Editing a minibinder against methylated-DNA--protein-cysteine methyltransferase

The target is methylated-DNA--protein-cysteine methyltransferase from Candidatus Schekmanbacteria, or possibly one domain of it.

Target sequence: MEGSHVIEIFYSSFESKIGRIFIAATKNGLCRLCLCNKENIFLKELKNGLKGEIEFNKSFTHLEQYINILRSYFQKKEKNLHLPVEFLFGTKFQKKVWMALRKIPYGETRSYNFIAKSISKNRASRAVGNAVGNNPIPIIIPCHRVIRKNGNLGGFALGIEIKKKLLKVESQL

Starting binder sequence: SEEELEEELKKMSVEELKELFIEFAKRGKKAEANRVYLEIFRRAGGKAAEEVMDELAAENPEAYYEFLQ

The predicted pose of the binder on its target:
Amino acid sequence: MEGSHVIEIFYSSFESKIGRIFIAATKNGLCRLCLCNKENIFLKELKNGLKGEIEFNKSFTHLEQYINILRSYFQKKEKNLHLPVEFLFGTKFQKKVWMALRKIPYGETRSYNFIAKSISKNRASRAVGNAVGNNPIPIIIPCHRVIRKNGNLGGFALGIEIKKKLLKVESQL
Amino acid sequence: SEEELEEELKKMSVEELKELFIEFAKRGKKAEANRVYLEIFRRAGGKAAEEVMDELAAENPEAYYEFLQ
């Protein structure tokens, strides 16, 4: 408690049908998810977004429950990804967007304009798109569920082919 | 401590865990609330965890928003 400016971050990785996933969490919840093959690249990206002293601890045990739930999601055995998160960075606007994404139900999609309207920000669809693309915890914060009004998928933080796969996982057919 | 919380959680029913989650969330004890939430998820599944989250949202929207971020 005293000298508590050090942020302790636990991380691990697992193989999935969309590739190798790295995830990180604090005691408060998941703080990062990346599709990445190299641990050192993951850690560099994670540190670049953070301020203060950071302690990184590789620990499957601390991430195990999150990993098991994600595996069940990919197996279509689990639909609820309302998991604990902590946004270690992001503007107030970005966090409002990410929180709005969490409200999109499994198997549904919303437009970028719908999200902008839901946070009462002057029809800021372009700014919403930028915030959606900077989502630190994709899949858990379901940026893949945001598409353009015409049905076009648009962009995605993990790439458009991964977006297609995630939407297919959530298909009820 | 985390170890003391873990020992207490082992002794509790799922219904007691739900009450404890809401109590910790209302008090802003995010790390503790997270630990209890994950235990509900483990024992009773994602549907039960979603239900307790919905209960928090209905009972105390401010605590709900603080917990989610």
């Amino acid at each position: 408690m005293e000298g508590s400016h050090v942020i302790e971050i636990f991380y691990s990785s697992f193989e999935s049908k969309i590739g190798r996933i790295f995830i990180a969490a604090t005691k408060n919840g998941l703080c990062r998810l990346c599709l990445c093959n190299k641990e050192n690249i993951f850690l560099k990206e994670l540190k670049n977004g953070l301020k203060g002293e950071i302690e990184f601890n590789k620990s499957f045990t601390h991430l195990e429950q999150y990993i098991n739930i994600l595996r069940s999601y990919f197996q279509k055995k689990e639909k609820n990804l309302h998991l604990p998160v902590e946004f270690l960075f992001g503007t107030k606007f970005q966090k409002k967007v990410w929180m709005a994404l969490r409200k999109i139900p499994y198997g549904e999609t919303r437009s970028y304009n719908f999200i902008a309207k839901s946070i009462s920000k002057n029809r800021a669809s372009r700014a919403v798109g930028n915030a959606v693309g900077n989502n630190p915890i994709p899949i858990i914060i379901p940026c893949h569920r945001v598409i353009r009004k015409n049905g076009n998928l648009g962009g995605f933080a993990l790439g458009i082919e991964i977006k297609k796969k995630l939407l297919k996982v959530e298909s009820q057919l | 401590s985390e170890e003391e919380l873990e020992e207490e959680l082992k002794k509790m029913s799922v219904e007691e865990l739900k009450e404890l989650f809401i109590e910790f969330a209302k008090r802003g004890k995010k790390a503790e609330a997270n630990r209890v939430y994950l235990e509900i998820f483990r024992r009773a599944g994602g549907k039960a965890a979603e239900e307790v989250m919905d209960e928090l949202a209905a009972e105390n929207p401010e605590a709900y928003y603080e917990f989610l971020q």

Every structure and binding outcome here comes from computation, and none has been measured.

What does Tyr37Asn + Leu38Phe do to the starting binder? In helix 3, Tyr37 lies against the target's His82 and Pro84 and hydrogen-bonds to the His82 backbone. Leu38 rests on the target's Tyr66, and its backbone bonds to Gln65.

Result: Predicted binding is greatly reduced. Phe38 spreads over the target's Gln65, Tyr66, Leu83 and Pro84, but Asn37 only grazes its partners, and the binder's tail loses bonds to the target's Arg102 and Phe87. Asparagine is probably too short to replace tyrosine here, though either edit could be costly.

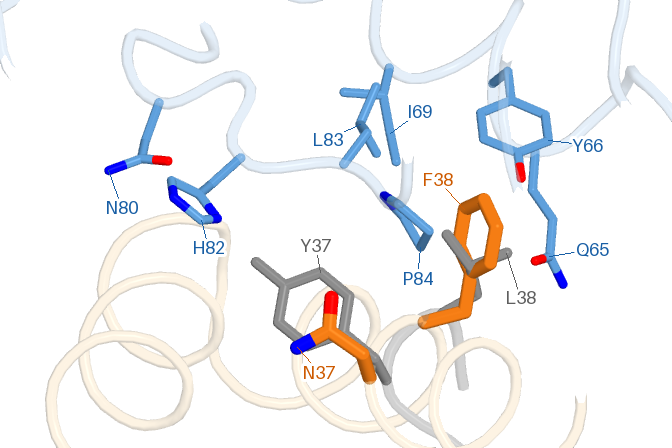
Tyr37Asn and Leu38Phe near the target's Tyr66, His82 and Pro84, with old side chains gray, new ones orange and target residues blue. Each close-up shows one of several predicted models, with close polar atoms joined by dashes; the text counts only contacts that most of the models share.

How does Tyr37Trp + Tyr65Arg fare? Tyr37 bonds to the target's His82 backbone, while Tyr65, in helix 5, covers the target's Met99 and hydrogen-bonds to Lys103.

Result: The calculation strongly disfavors it. Trp37 meets the target's His82, Leu83 and Pro84 without the hydrogen bond, Arg65 finds no lasting partner, and the tail loosens again. A positive charge may be unwelcome beside the target's Lys103.

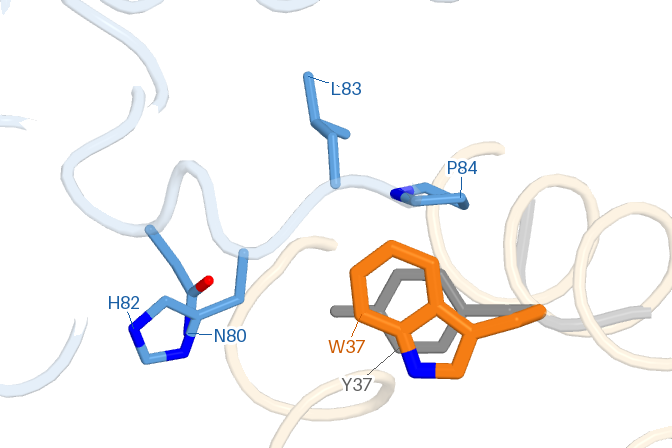
Tyr37Trp beside the target's Asn80, His82, Leu83 and Pro84.

What follows from Glu2Ile + Lys30Leu? Glu2, in helix 1, has no regular partner on the target. Lys30, in helix 3, lies along the target's Asn28 and hydrogen-bonds to the Val85 backbone.

Result: Predicted binding falls sharply. Ile2 stays off the target, Leu30 only brushes Asn28, and the binder's Gln69 leaves the target's Phe87. The likely cause is that leucine has no amino group to offer the Val85 backbone.

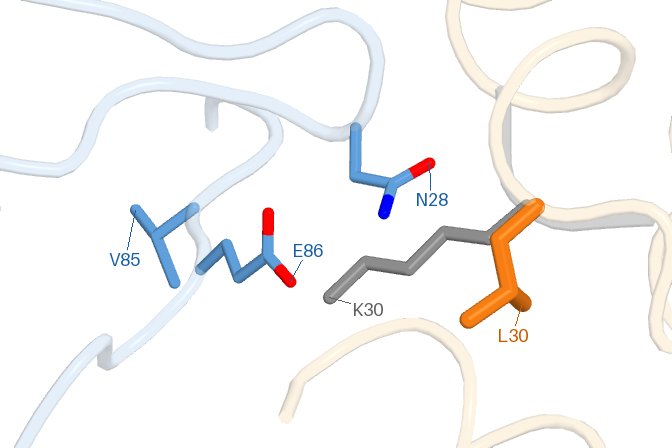
Lys30Leu beside the target's Asn28, Val85 and Glu86.

What is the effect of Phe41Met + Tyr65Phe? Phe41, in helix 3, nestles among the target's Ile69, Glu78, Asn80 and Leu83. Tyr65 touches the target's Met99 and Lys103.

Result: Predicted binding is reduced. Met41 keeps only the target's Ile69 and Leu83, and Phe65 makes no lasting contact. A flexible chain probably fills the site less well than a ring, and removing the hydroxyl at 65 may add to the loss.

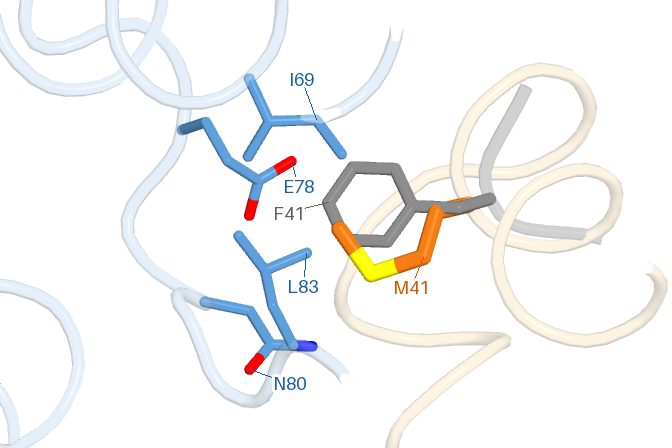
Phe41Met among the target's Ile69, Glu78, Asn80 and Leu83.

What happens with Asn34Ile + Tyr37Ser + Gly46His + Leu68Trp? Asn34 and Tyr37 both touch the target's Pro84, and Tyr37 also holds His82. The backbones of Gly46, in helix 4, and Leu68, in helix 5, bond to the target's Asn80 and Arg102 respectively, and Leu68 also touches Met99.

Result: This design is heavily disfavored by the calculation, which cannot place it reliably on the target. Losing the ring and reach of Tyr37 is one plausible cause among several.

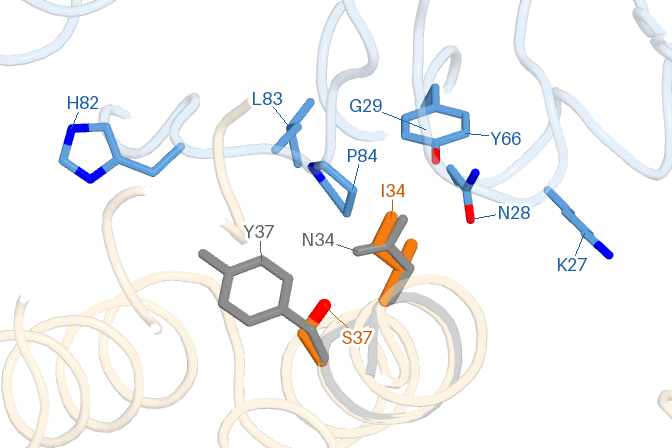
Asn34Ile and Tyr37Ser, overlaid on the earlier design's pose, near the target's Asn28, His82 and Pro84.

How does Glu2Gln + Lys30Pro + Glu50Pro + Tyr65Met compare? Glu2 is off the interface, and Glu50, in helix 4, just brushes the target's Asn80 and His82. Lys30 bonds to the target's Val85, and Tyr65 to its Lys103.

Result: Predicted binding is much reduced, and no dependable complex emerges. Proline lacks the backbone NH that a helix uses, so these edits may disturb the fold as well as remove contacts.

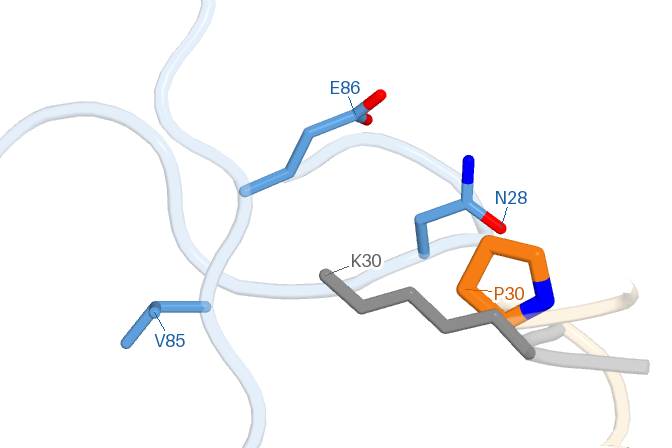
Lys30Pro, overlaid on the earlier design's pose, beside the target's Asn28, Val85 and Glu86.

What does Glu2Ala + Leu38Ala + Phe41Tyr + Glu50Gln do? The glutamates touch the target little or not at all. Leu38 rests on the target's Tyr66, and Phe41 sits by its Ile69 and Leu83.

Result: The calculation is strongly against this design and leaves its position uncertain. Alanine may leave a gap over the target's Tyr66, and the hydroxyl of Tyr41 may be hard to accommodate.

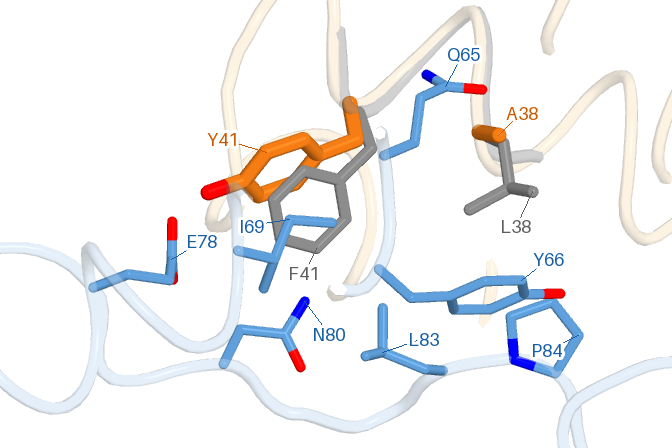
Leu38Ala and Phe41Tyr, overlaid on the earlier design's pose, near the target's Tyr66, Ile69 and Leu83.

What comes of Tyr37Met + Gly46Lys? Tyr37 bonds to the target's His82 backbone, and the backbone of Gly46 bonds to the target's Asn80.

Result: Predicted binding drops steeply, with no trustworthy placement. Methionine cannot supply the tyrosine's hydrogen bond, and a side chain at 46 may crowd a close approach to the target.

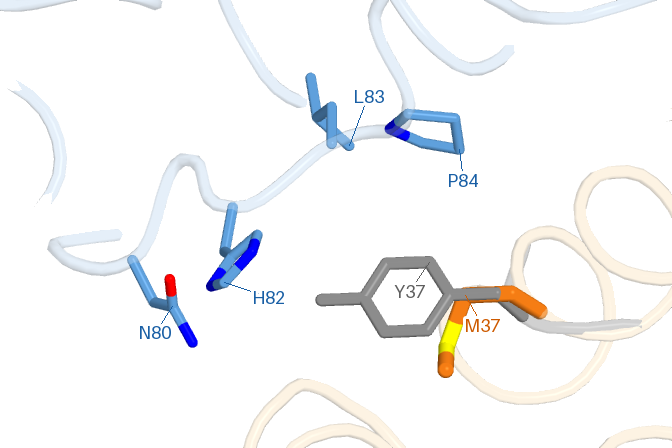
Tyr37Met beside the target's Asn80, His82, Leu83 and Pro84.

What is the effect of Glu19Ala + Arg42Lys? Glu19, in helix 2, is off the interface, and Arg42, in helix 3, only grazes the target's Gln65.

Result: Predicted binding is improved, and this becomes the best design so far, with both edits carried forward. Ala19 stays off the target, Lys42 still grazes Gln65, and Tyr37 loses its packing against the target's His82 while keeping the hydrogen bond. These contacts do not explain the gain.

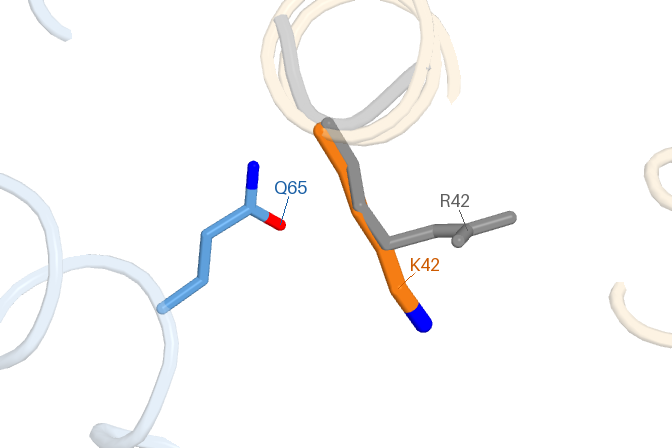
Arg42Lys beside the target's Gln65.

How does Lys30Ile + Leu38Trp fare on this new background? Lys30 holds the target's Asn28 and Val85, and Leu38 lies against its Gln65 and Tyr66.

Result: It is strongly disfavored by the calculation, which finds no convincing arrangement. Isoleucine cannot make the lysine's hydrogen bond, and tryptophan may be too bulky at 38.

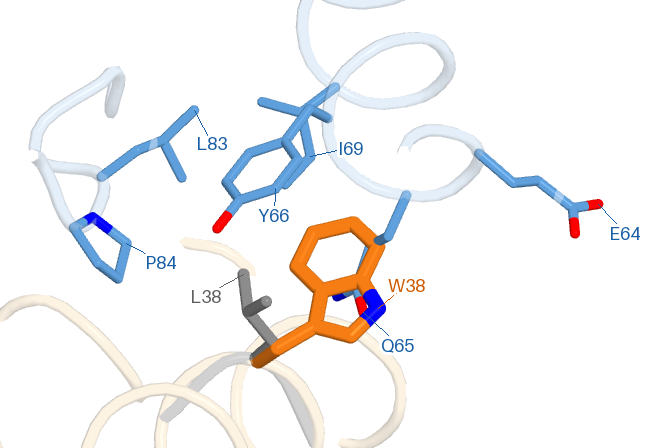
Leu38Trp, overlaid on the earlier design's pose, near the target's Gln65, Tyr66, Ile69 and Pro84.

What happens with Glu7Arg + Ala31Ser + Leu38Trp + Lys42Arg? Glu7, in helix 1, is off the interface. Ala31 touches the target's Lys27 and bonds through its backbone to Asn28, Leu38 lies on the target's Gln65 and Tyr66, and Lys42 grazes that same Gln65.

Result: Predicted binding is greatly reduced. Trp38 additionally reaches the target's Ile69, Leu83 and Pro84, but Ser31 hardly meets its partners, and neither arginine engages. Lys30 trades its bond to the target's Val85 for a salt bridge with Glu86, and Asn34 loses hydrogen bonds to the target's Lys27 and Tyr66. The larger side chains may shift helix 3, so extra contact in one place costs contact elsewhere.

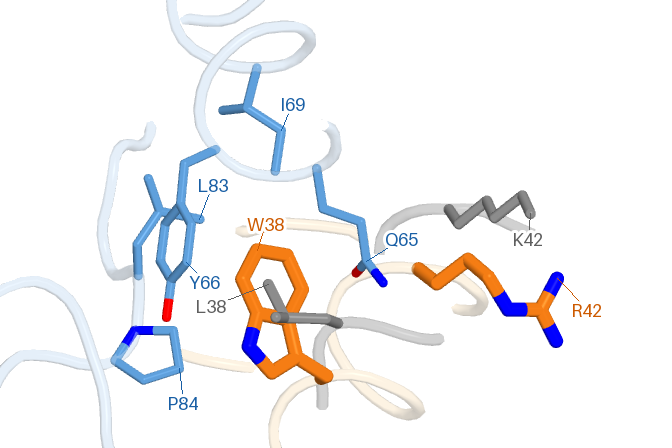
Leu38Trp and Lys42Arg near the target's Gln65, Tyr66, Ile69 and Pro84.

What does Lys30Tyr + Asn34Leu + Leu38Ser + Phe41Tyr do? All lie along helix 3. Lys30 bonds to the target's Val85, Asn34 bonds to its Lys27 and Tyr66, Leu38 covers its Tyr66, and Phe41 sits by its Ile69 and Leu83.

Result: Predicted binding is far weaker, and the binder has no reliable position. Polar anchors are replaced while hydroxyls enter hydrophobic contacts, which probably mismatches the surface. Both Phe41Tyr designs also shrink Leu38, so the tyrosine cannot be judged alone.

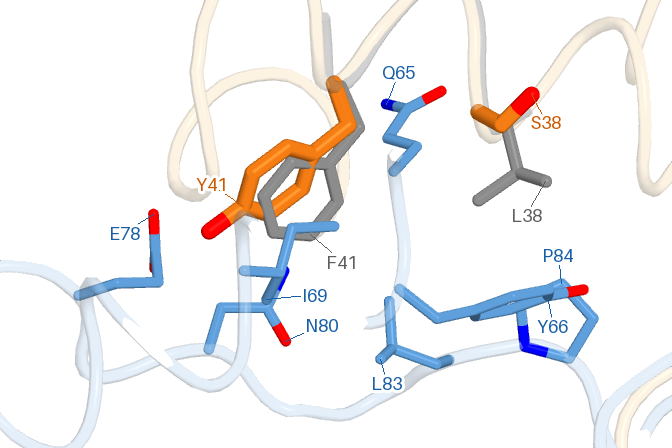
Leu38Ser and Phe41Tyr, overlaid on the earlier design's pose, near the target's Tyr66, Ile69 and Leu83.

How does Lys30Arg + Glu50Asp compare? Lys30 holds the target's Asn28 and Val85, and Glu50 skims its Asn80.

Result: The calculation disfavors it. Arg30 keeps the Val85 bond and adds the target's Glu86, while Asp50 bonds to the target's Asn80 and His82. Leu68 loses its bond to the target's Arg102, but the contacts give no clear account of the decline. Retaining a long, positive hydrogen-bond donor may be why the loss is milder than with the earlier replacements of Lys30.

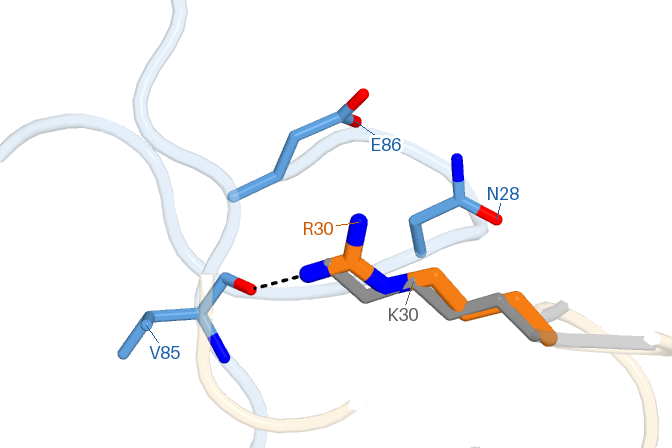
Lys30Arg beside the target's Asn28, Val85 and Glu86.

What follows from Lys30Phe + Phe67Leu? Lys30 bonds to the target's Val85, and Phe67, in helix 5, leans on its Pro84.

Result: Predicted binding is sharply reduced. Neither new residue stays in touch with the target, Asn34 loses its hydrogen bonds, and Tyr65 leaves the target's Met99. Both edits probably weaken the hold on the target's loop around Pro84 and Val85.

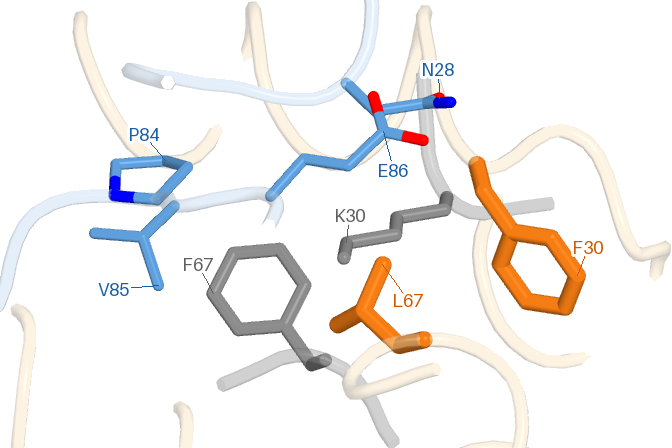
Lys30Phe and Phe67Leu near the target's Asn28, Pro84, Val85 and Glu86.

What is the effect of Arg35Gln + Phe41Trp + Met53Leu + Glu59Gln? Arg35 and Glu59 have no regular target partners. Phe41 sits among the target's Ile69, Glu78, Asn80 and Leu83, and Met53, in helix 4, brushes its His82.

Result: This design is favored by the calculation and becomes the best design so far, keeping all four edits. Trp41 retains the same neighbors, Leu53 settles against the target's His82, and the glutamines stay off the interface. Leu38 gains the target's Pro84, while Asn34 loses its bond to Tyr66. Fuller packing at 41 and 53 is a plausible reason, though no edit is tested alone.

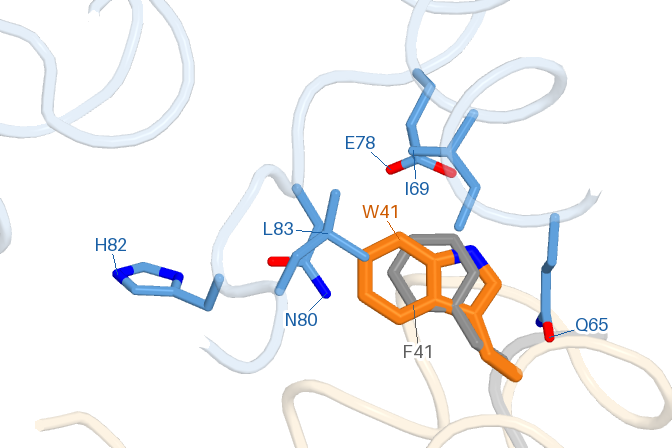
Phe41Trp among the target's Ile69, Glu78, Asn80, His82 and Leu83.

How does Glu2Gln + Lys30Gln + Leu38Phe + Gly46Lys fare from there? Glu2 grazes the target's His62, Lys30 bonds to its Val85, Leu38 lies on its Gln65, Tyr66 and Pro84, and Gly46 bonds to its Asn80.

Result: Predicted binding is much reduced, and the complex cannot be placed with confidence. Glutamine lacks lysine's reach and charge, and added bulk at 38 and 46 may crowd the interface.

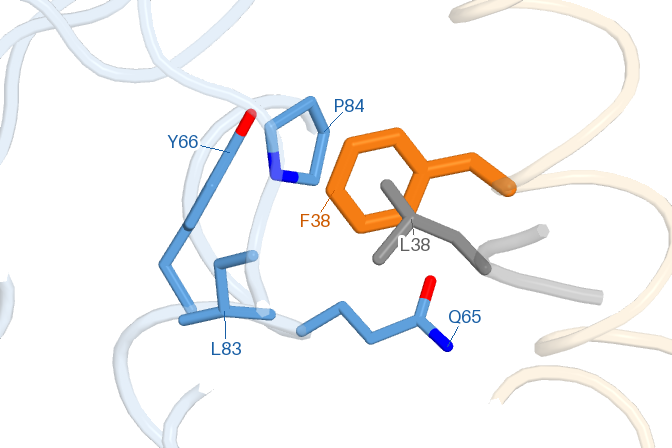
Leu38Phe beside the target's Gln65, Tyr66, Leu83 and Pro84.

What happens with Tyr37Phe + Ala49Val + Glu50Lys + Leu68Phe? Tyr37 touches the target's Pro84 and bonds to the His82 backbone. Ala49 and Glu50 skim the target's Asn80, while Leu68 touches its Met99 and bonds to Arg102.

Result: The calculation strongly disfavors this design. Phe37 keeps the target's Pro84 but loses the hydrogen bond, and Val49 and Lys50 remain marginal. Phe68 lies against the target's His82, Met99 and Arg102 without the backbone bond. The missing hydroxyl at 37 is a likely contributor, since every design that replaces Tyr37 does badly, although always with other edits present.

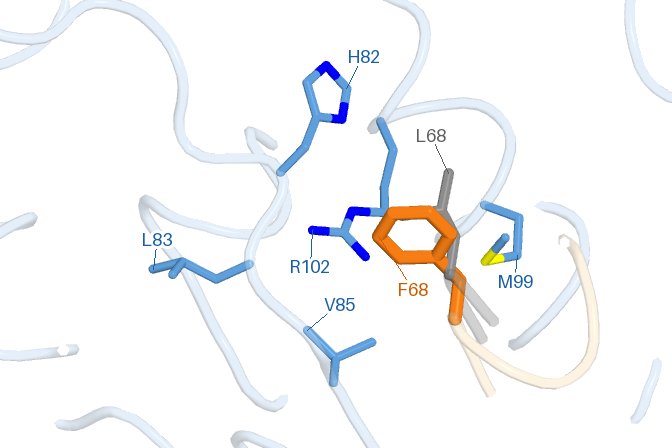
Leu68Phe near the target's His82, Met99 and Arg102.

The best design overall carries Glu19Ala + Arg35Gln + Phe41Trp + Arg42Lys + Met53Leu + Glu59Gln. Its predicted binding is improved over the start, and its interface is modelled with confidence.

Final binder sequence: SEEELEEELKKMSVEELKALFIEFAKRGKKAEANQVYLEIWKRAGGKAAEEVLDELAAQNPEAYYEFLQ

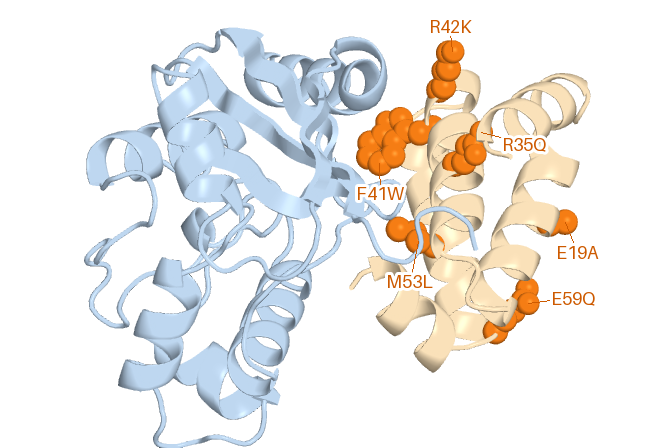
The whole final complex, with the target pale blue, the binder pale orange and side chains that differ from the start as orange spheres.

The predictions favor a binder whose helix 3 carries the interface, mixing hydrophobic packing with hydrogen bonds to the target's exposed loop backbone. They favor lysine at 30 for the target's Val85, small alanine at 31 by its Lys27 and Asn28, asparagine at 34 by its Pro84, and tyrosine at 37 for its His82. Position 38 suits a medium-sized leucine over the target's Tyr66, while 41 suits a large aromatic, tryptophan in the best design, against the target's Ile69 and Leu83. Support comes from Gly46 at the target's Asn80, Leu53 at its His82, Tyr65 and Leu68 at its Met99, and Gln69 at its Phe87.

Because edits always come in groups, these preferences are inferences. The predictions argue against removing the hydrogen-bonding groups at 30 and 37, enlarging or shrinking Leu38, adding a side chain at 46, replacing Tyr65, or putting proline into the helices. They do not reward extra contacts that come at the expense of those already holding the binder in place.